The target was the bacteriophage CI repressor N-terminal domain-containing protein.

Target sequence: MIQFDSAKNIIDRMVSAYRLKTMKALCEYFGVGISVLSNRVVRNTIPAEYIIQCALDTGANLLWLCTGEGKSNIDGVKTEKKTIEITSETLEKLERIAALKNSSAITDDEYQLLKASILKNT

Starting minibinder sequence: SELEELEAGMDKAKEDEDKVIDEMKKASPEKGEEYKKLEDRYEKLSEKRFDLKSEFYDKKKAQ

Here is the predicted structure of the unmutated complex.
């Protein structure tokens, strides 16, 4: 069983992996209120869902995110830029599937599959 | 040295972040006005530490 670092340190590394400046910016990226992550820091509760998403989005090493040990894999500017660089075409596609989800034309599962496909091809 | 001063500034900011976290533990979570003020202070300290870290590596690279 790995020994997790503090939630504060883990969140600091996620902020770095996304090339953001603050926890607020990270919350905005995730689409959640700042209290979602600030409560994790205060309670020292591991934000496992966000760690997994960060590793998938940025290519950051999962062990490094969780413990601070090993290679971070965030020196690869290309991986960060690809995750951050969304073309206007990609943005339009994401907006269209979000509209379909909001109108109940597709399920959440279908939305997640379409979202992953769109981001994979960008 | 200038690098040592930047490291001390980063250490101080991290200490201040930890103090704000301790105060947040005592305040009403998430919906209290005092808790929100503490979140804002935490964010300012985090931004300061990020800026100091960026400056540290820029100057270290120049050496």
């Amino acid at each position: 069983m790995i020994q997790f670092d503090s939630a504060k340190n883990i969140i600091d590394r996620m902020v770095s992996a996304y090339r953001l400046k603050t926890m607020k910016a990270l919350c905005e990226y995730f689409g959640v209120g700042i209290s979602v992550l600030s409560n994790r820091v205060v309670r020292n509760t591991i934000p496992a869902e966000y760690i997994i998403q960060c590793a998938l989005d940025t290519g950051a090493n999962l062990l490094w995110l969780c413990t601070g040990e090993g290679k971070s894999n965030i020196d690869g500017v290309k991986t960060e830029k690809k995750t951050i660089e969304i073309t206007s075409e990609t943005l339009e596609k994401l907006e269209r599937i979000a509209a379909l989800k909001n109108s109940s034309a597709i399920t959440d599962d279908e939305y997640q599959l379409l979202k992953a496909s769109i981001l994979k091809n960008t | 040295s200038e690098l040592e001063e930047l490291e001390a500034g980063m250490d101080k900011a991290k200490e201040d972040e930890d103090k704000v976290i301790d105060e947040m533990k005592k305040a009403s979570p998430e919906k209290g006005e005092e808790y929100k003020k503490l979140e804002d202070r935490y964010e300012k300290l985090s931004e300061k530490r990020f800026d100091l870290k960026s400056e540290f590596y820029d100057k270290k690279k120049a050496q």

All structures and binding effects described here were predicted by computation, and none was measured in a laboratory.

The first variant changed binder Phe50, which lay on helix 2 against target Lys21, to Gln. Predicted binding went down relative to the starting design, which remained the current lead. The variant could not be placed on the target with confidence, so its contacts were unknown. An aromatic ring can cover the hydrocarbon stem of a lysine, and the smaller, polar glutamine probably did this less well.

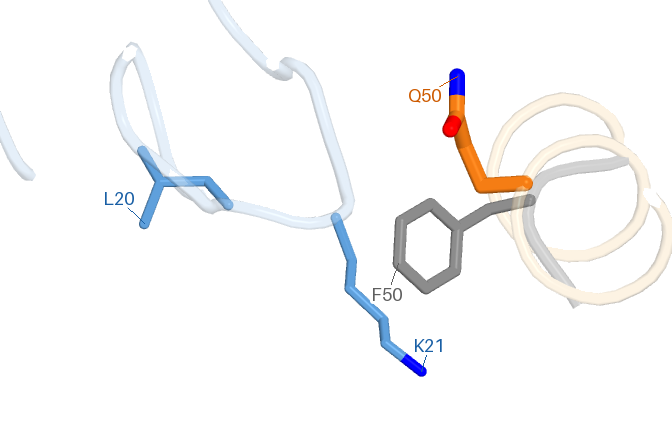
Binder Phe50 to Gln beside target Leu20 and Lys21, with the old side chain in gray, the new one in orange and target residues in blue. Only one of the repeated predictions is pictured each time, with dashes for its possible hydrogen bonds; the description keeps to bonds found in a majority of the models.

On binder helix 1, Ile21 touched target Lys8 and Val41 and was replaced by Trp. Judged against the current lead, the variant's predicted hold on the target was far looser, and it was discarded. No reliable binding arrangement emerged. The bulky indole may have been too large for the space that isoleucine occupied.

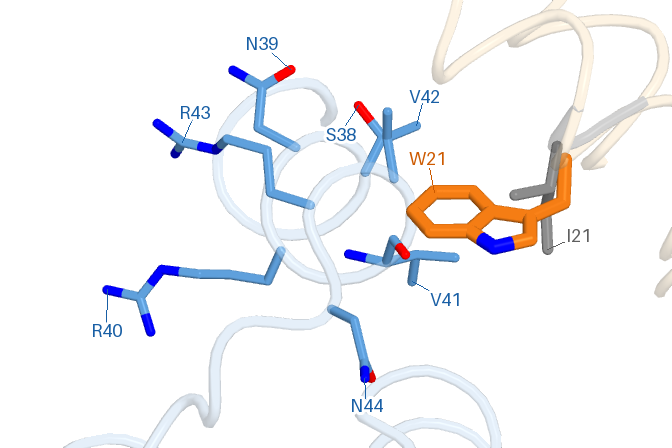
Binder Ile21 to Trp, laid onto the earlier design's pose, beside target residues Ser38 through Asn44.

Binder Glu43, on helix 2, was changed to Gln. The glutamate had hydrogen-bonded to target Thr22 and the backbone of Lys24, while resting against Met23, Lys24 and Ile34. Under this replacement the interface was predicted to become much weaker, so Glu43 stayed. The new complex was too uncertain to interpret. Since glutamine preserves the shape of glutamate, the site probably depended on the negative charge or on having two oxygens to accept hydrogen bonds.

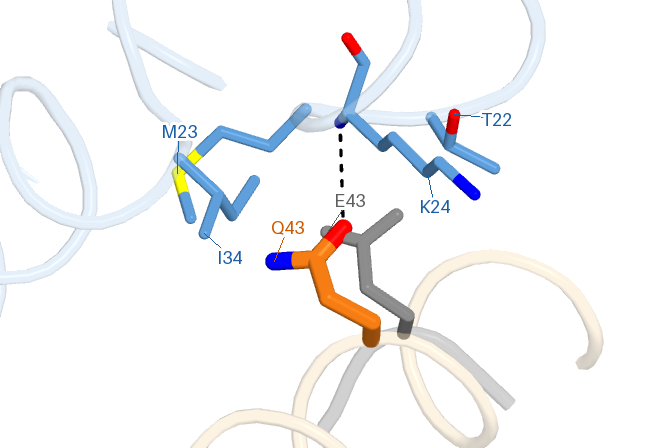
Binder Glu43 to Gln, with target Thr22, Met23, Lys24 and Ile34.

Lys14 to Tyr altered a residue of binder helix 1 that only grazed target Asn9. With tyrosine in place, computed binding was stronger, and the variant became the current lead. Tyr14 lay against target Lys8 and hydrogen-bonded to Asn9. Elsewhere, binder Lys53 gained a hydrogen bond to target Ser16, and binder Tyr42 lost its packing against target Lys8. The ring probably helped by offering that lysine a broad surface in place of a nearby positive charge.

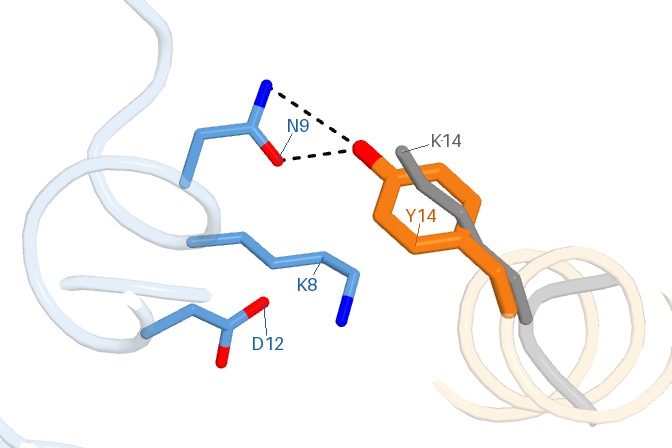
Binder Lys14 to Tyr, with target Lys8, Asn9 and Asp12.

Binder Phe56, a helix 2 residue with no lasting target contact, was replaced by Tyr. This variant was predicted to bind about as tightly as the current lead and was not carried forward. Tyr56 also stayed clear of the target, so its added hydroxyl apparently had no partner there.

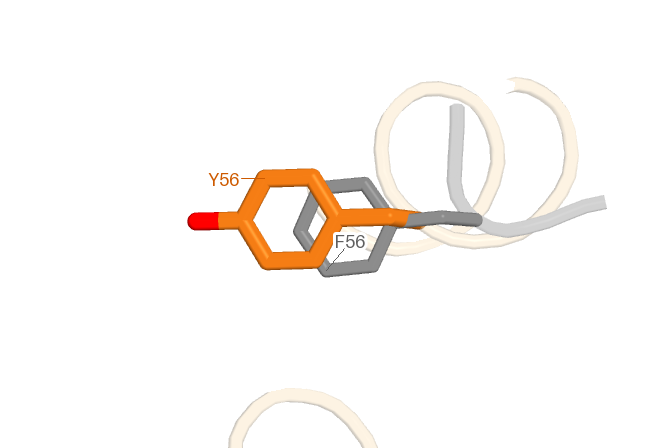
Binder Phe56 to Tyr, with no target residue close enough to be drawn.

Glu39 to Lys reversed a charge on binder helix 2, where the glutamate had touched target Ile34 and Ser38 and hydrogen-bonded to the serine. The replacement severely compromised predicted affinity and was dropped. No dependable model of the complex resulted. A lysine amino group cannot accept a hydrogen bond from serine as a carboxylate can, which may explain the loss.

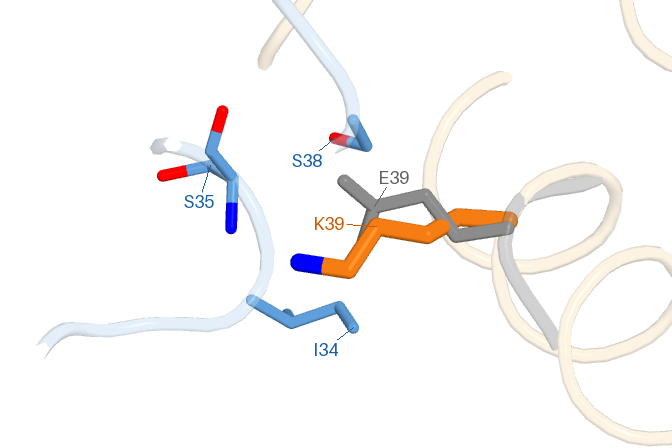
Binder Glu39 to Lys, laid onto the earlier design's pose, with target Ile34, Ser35 and Ser38.

Binder Glu17, on helix 1, was shortened to Asp. It had formed a salt bridge with target Lys8 while lying near the like charge of target Asp12. Predicted binding fell sharply relative to the current lead, and Glu17 was kept. The variant's position on the target was uncertain. Because the charge was unchanged, reach was the likely problem: aspartate is shorter by one methylene group and may have met the lysine poorly.

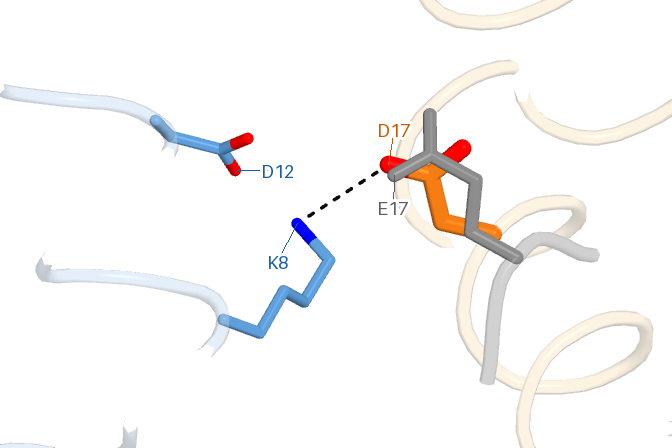
Binder Glu17 to Asp, with target Lys8 and Asp12.

Ala13 to Leu enlarged a side chain on binder helix 1 that made no persistent contact with the target. The variant's modelled hold was firmer, and it became the current lead. Leu13 did not engage the target either. However, target Lys8 gained a backbone hydrogen bond involving binder Tyr14 and a salt bridge with binder Asp18, while losing a hydrogen bond to binder Tyr42. Binder Glu17 also no longer sat close to target Asp12. The benefit was presumably indirect, perhaps a small adjustment in how helix 1 was seated.

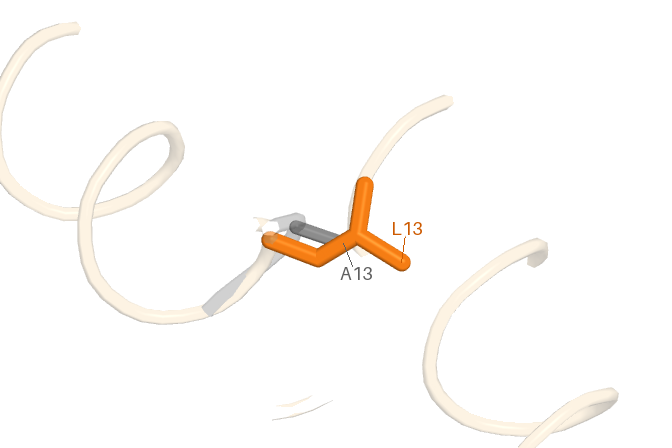
Binder Ala13 to Leu, with no target residue near enough to appear.

Binder Glu17, which now both rested against target Lys8 and formed a salt bridge with it, was changed to Lys. The interface was predicted to become far weaker, and the current lead stood. No trustworthy geometry was obtained, but the replacement probably turned attraction to Lys8 into repulsion. Together with the aspartate variant, this suggested that the position needed both negative charge and sufficient length.

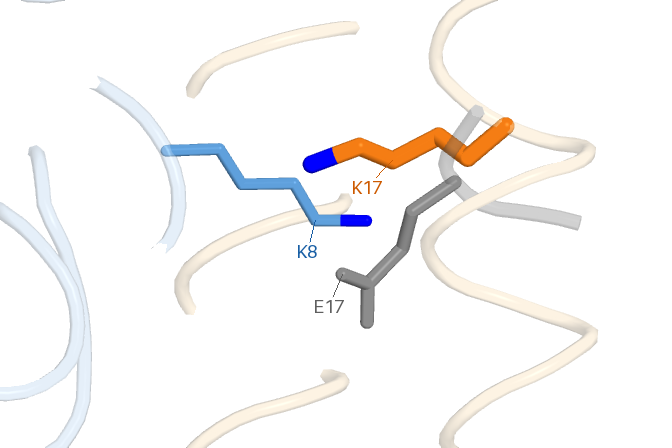
Binder Glu17 to Lys, laid onto the earlier design's pose, with target Lys8.

On binder helix 2, Ser54 had no stable contact with the target and was replaced by Tyr. With Tyr54 in place, predicted binding was stronger, and this variant became the current lead. The ring reached target Arg19, Leu20 and Lys21, and the residue hydrogen-bonded to the backbone of Leu20. Binder Glu43 regained contact with target Ile34, while the contacts around target Lys8 largely reverted to their arrangement before Leu13. The gain probably came from engaging a target loop that serine was too short to reach.

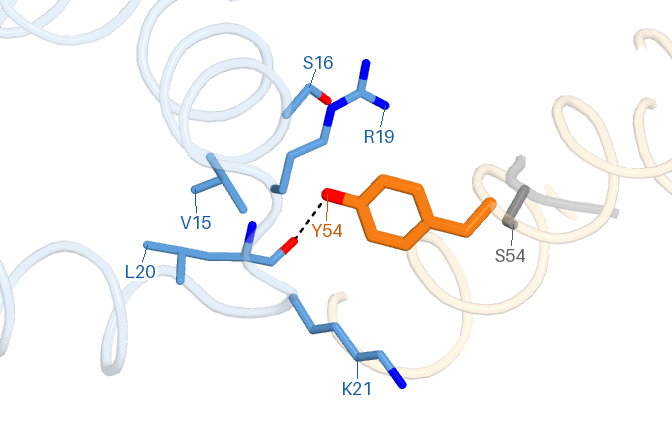
Binder Ser54 to Tyr, with target Val15, Ser16, Arg19, Leu20 and Lys21.

Tyr35 to Trp enlarged an aromatic residue of binder helix 2 that leaned on target Val42. The replacement left predicted affinity essentially unchanged, and the current lead was retained. Trp35 touched the same valine, while binder Glu39 lost contact with target Ile34. Either ring seemed able to cover this hydrophobic spot.

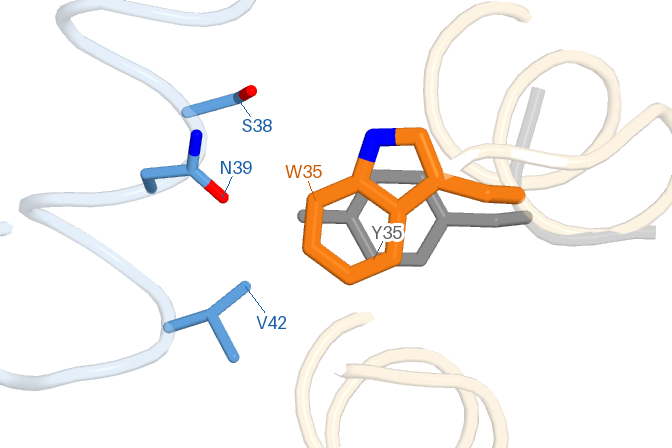
Binder Tyr35 to Trp, with target Ser38, Asn39 and Val42.

Binder Phe50, which by now lay against target Asp12, Val15, Ser16 and Lys21, was changed to Tyr. Computed binding dropped steeply, so Phe50 was kept. Tyr50 gained a hydrogen bond to Asp12 and still touched Asp12, Val15 and Lys21, but no longer Ser16. Contacts around target Lys8 shifted, and binder Glu39 parted from target Ile34. These changes did not clearly explain so large a loss. Possibly the cost of fitting a hydroxyl into the site and stripping away its water outweighed the new hydrogen bond.

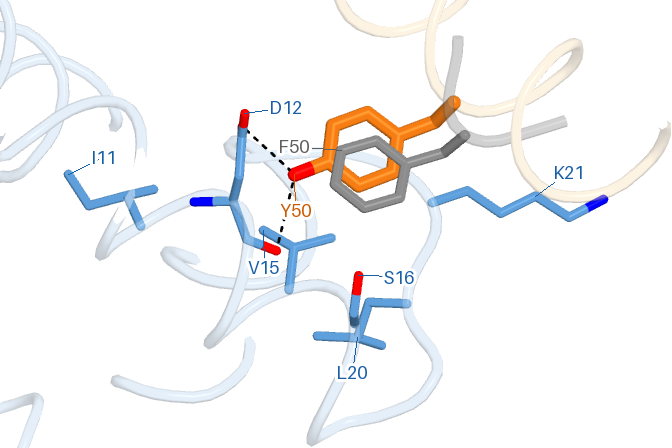
Binder Phe50 to Tyr, with target residues including Asp12, Val15, Ser16 and Lys21.

The next variant combined Ile21 to Leu with Lys61 to Ala. Binder Ile21 had touched target Lys8 and Val41, whereas binder Lys61, near the end of helix 2, had no regular partner on the target. The predicted hold was neither firmer nor looser, and neither replacement was kept. Leu21 met target Val41 and Val42, and Ala61 stayed out of the interface. Among other shifts, binder Glu43 and Ser46 gained hydrogen bonds to the target backbone, while binder Tyr42 lost its bond to target Lys8. Leucine seemed to fit where tryptophan had not, although it was never tested alone.

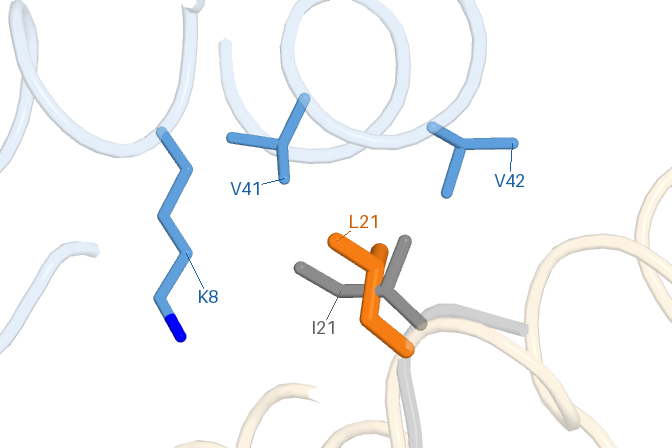
Binder Ile21 to Leu, with target Lys8, Val41 and Val42.

Glu39 to Trp and Glu43 to Met were made together. Binder Glu39 had contacted target Ile34 and hydrogen-bonded to Ser38, while binder Glu43 had contacted target Met23 and Ile34 and hydrogen-bonded to the backbone of Lys24. Under this pair the modelled interface became much weaker, and both glutamates stayed. The variant found no convincing position on the target. Its largely nonpolar side chains probably could not replace the carboxylate hydrogen bonds, though the loss could not be assigned to either replacement.

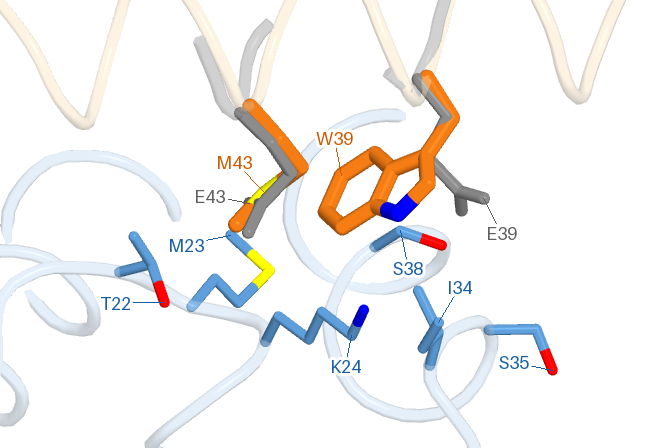
Binder Glu39 to Trp and Glu43 to Met, with target Thr22, Met23, Lys24, Ile34, Ser35 and Ser38.

Another variant paired Glu30 to Tyr with Lys61 to Gly. Glu30, in the binder's loop, had formed a salt bridge with target Arg43, and binder Lys61 had made no sustained contact. With both in place, expected binding was about the same as for the current lead, which was retained. Tyr30 lay against target Asn39, Val42 and Arg43, Gly61 remained unengaged, and binder Glu39 lost contact with target Ile34. The new packing may simply have offset the lost salt bridge.

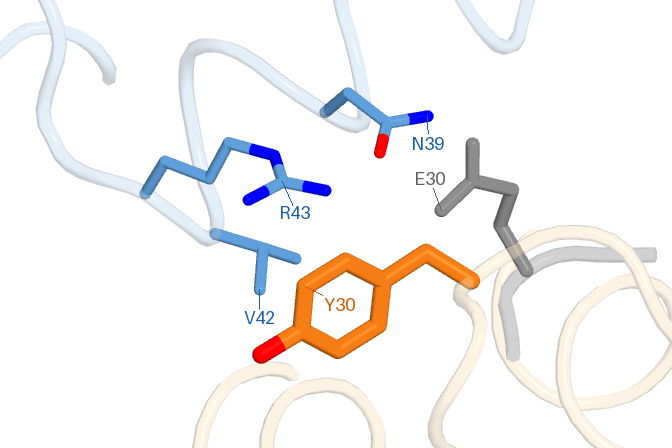
Binder Glu30 to Tyr, with target Asn39, Val42 and Arg43.

Asp40 to Lys reversed the charge of a residue on binder helix 2 that had no consistent target contact. The variant was predicted to bind more loosely and was set aside. Lys40 found no partner on the target, binder Tyr54 lost contact with target Arg19, and the contacts around target Lys8 shifted much as they had in the favorable Leu13 variant. The contacts therefore gave no clear explanation, although a longer-range electrostatic effect was possible.

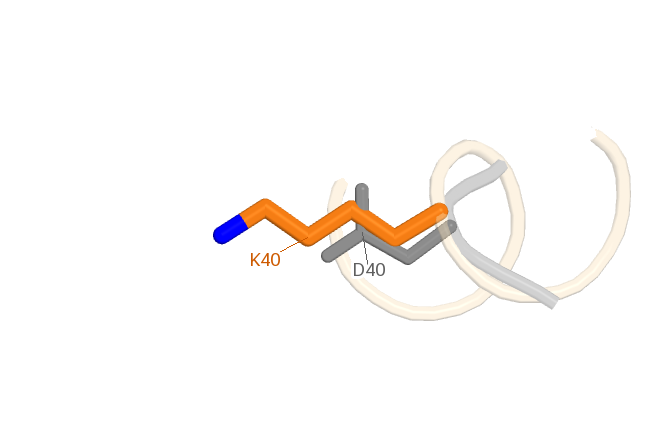
Binder Asp40 to Lys, with no target residue close enough to be shown.

Asp18 to Thr was combined with Tyr35 to Trp. Binder Asp18, on helix 1, had only brushed target Lys8, and binder Tyr35 had rested on target Val42. The pair boosted predicted affinity, and the variant became the current lead. Thr18 packed against Lys8, and Trp35 maintained the valine contact. Binder Glu43 gained a hydrogen bond to target Thr22 and traded packing against Met23 for Lys24. Binder Ser46 hydrogen-bonded to the backbone of target Lys21, while binder Glu47 lost contact with target Thr22. Because Trp35 alone had been neutral, Thr18 probably made the difference, either by itself or in concert with the tryptophan.

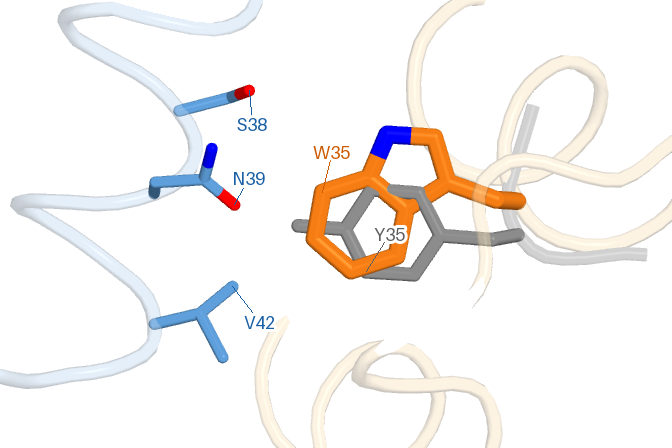
Binder Tyr35 to Trp, shown beside target Ser38, Asn39 and Val42.

This variant was the best design overall. It carried Ala13 to Leu, Lys14 to Tyr, Asp18 to Thr, Tyr35 to Trp and Ser54 to Tyr. Its interface was modelled with confidence, and its predicted binding was far better than that of the starting design.

Final sequence: SELEELEAGMDKLYEDETKVIDEMKKASPEKGEEWKKLEDRYEKLSEKRFDLKYEFYDKKKAQ

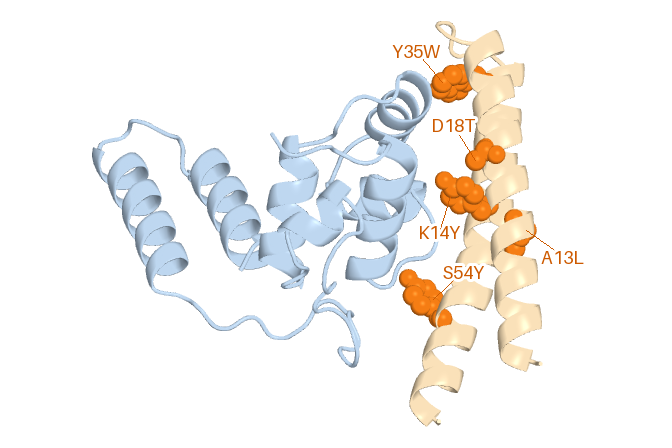
The whole final complex, with the target in pale blue, the binder in pale orange and the side chains that differ from the start as orange spheres.

Taken together, the predictions favored a binder whose first helix surrounded target Lys8. That called for an aromatic residue able to hydrogen-bond at position 14, a glutamate with its full reach at 17, probably a small neutral side chain such as threonine at 18, and a medium-sized aliphatic residue at 21, which also met target Val41. Leucine was favored over alanine at binder position 13 despite making no direct contact.

On the second helix, the predictions favored glutamates at 39 and 43, as hydrogen-bond partners for target Ser38 and the segment from Thr22 to Lys24, respectively. They preferred phenylalanine at binder position 50, against target Val15 and Lys21, and tyrosine at 54, reaching the target loop at Arg19 and Leu20. Either tyrosine or tryptophan at binder position 35 served to cover target Val42. The binder changes to avoid, by the same predictions, were a bulky ring at 21, a shorter or positive side chain at 17, loss of the carboxylate at 39 or 43, lysine at 40, and a polar group at 50, even one that added a hydrogen bond.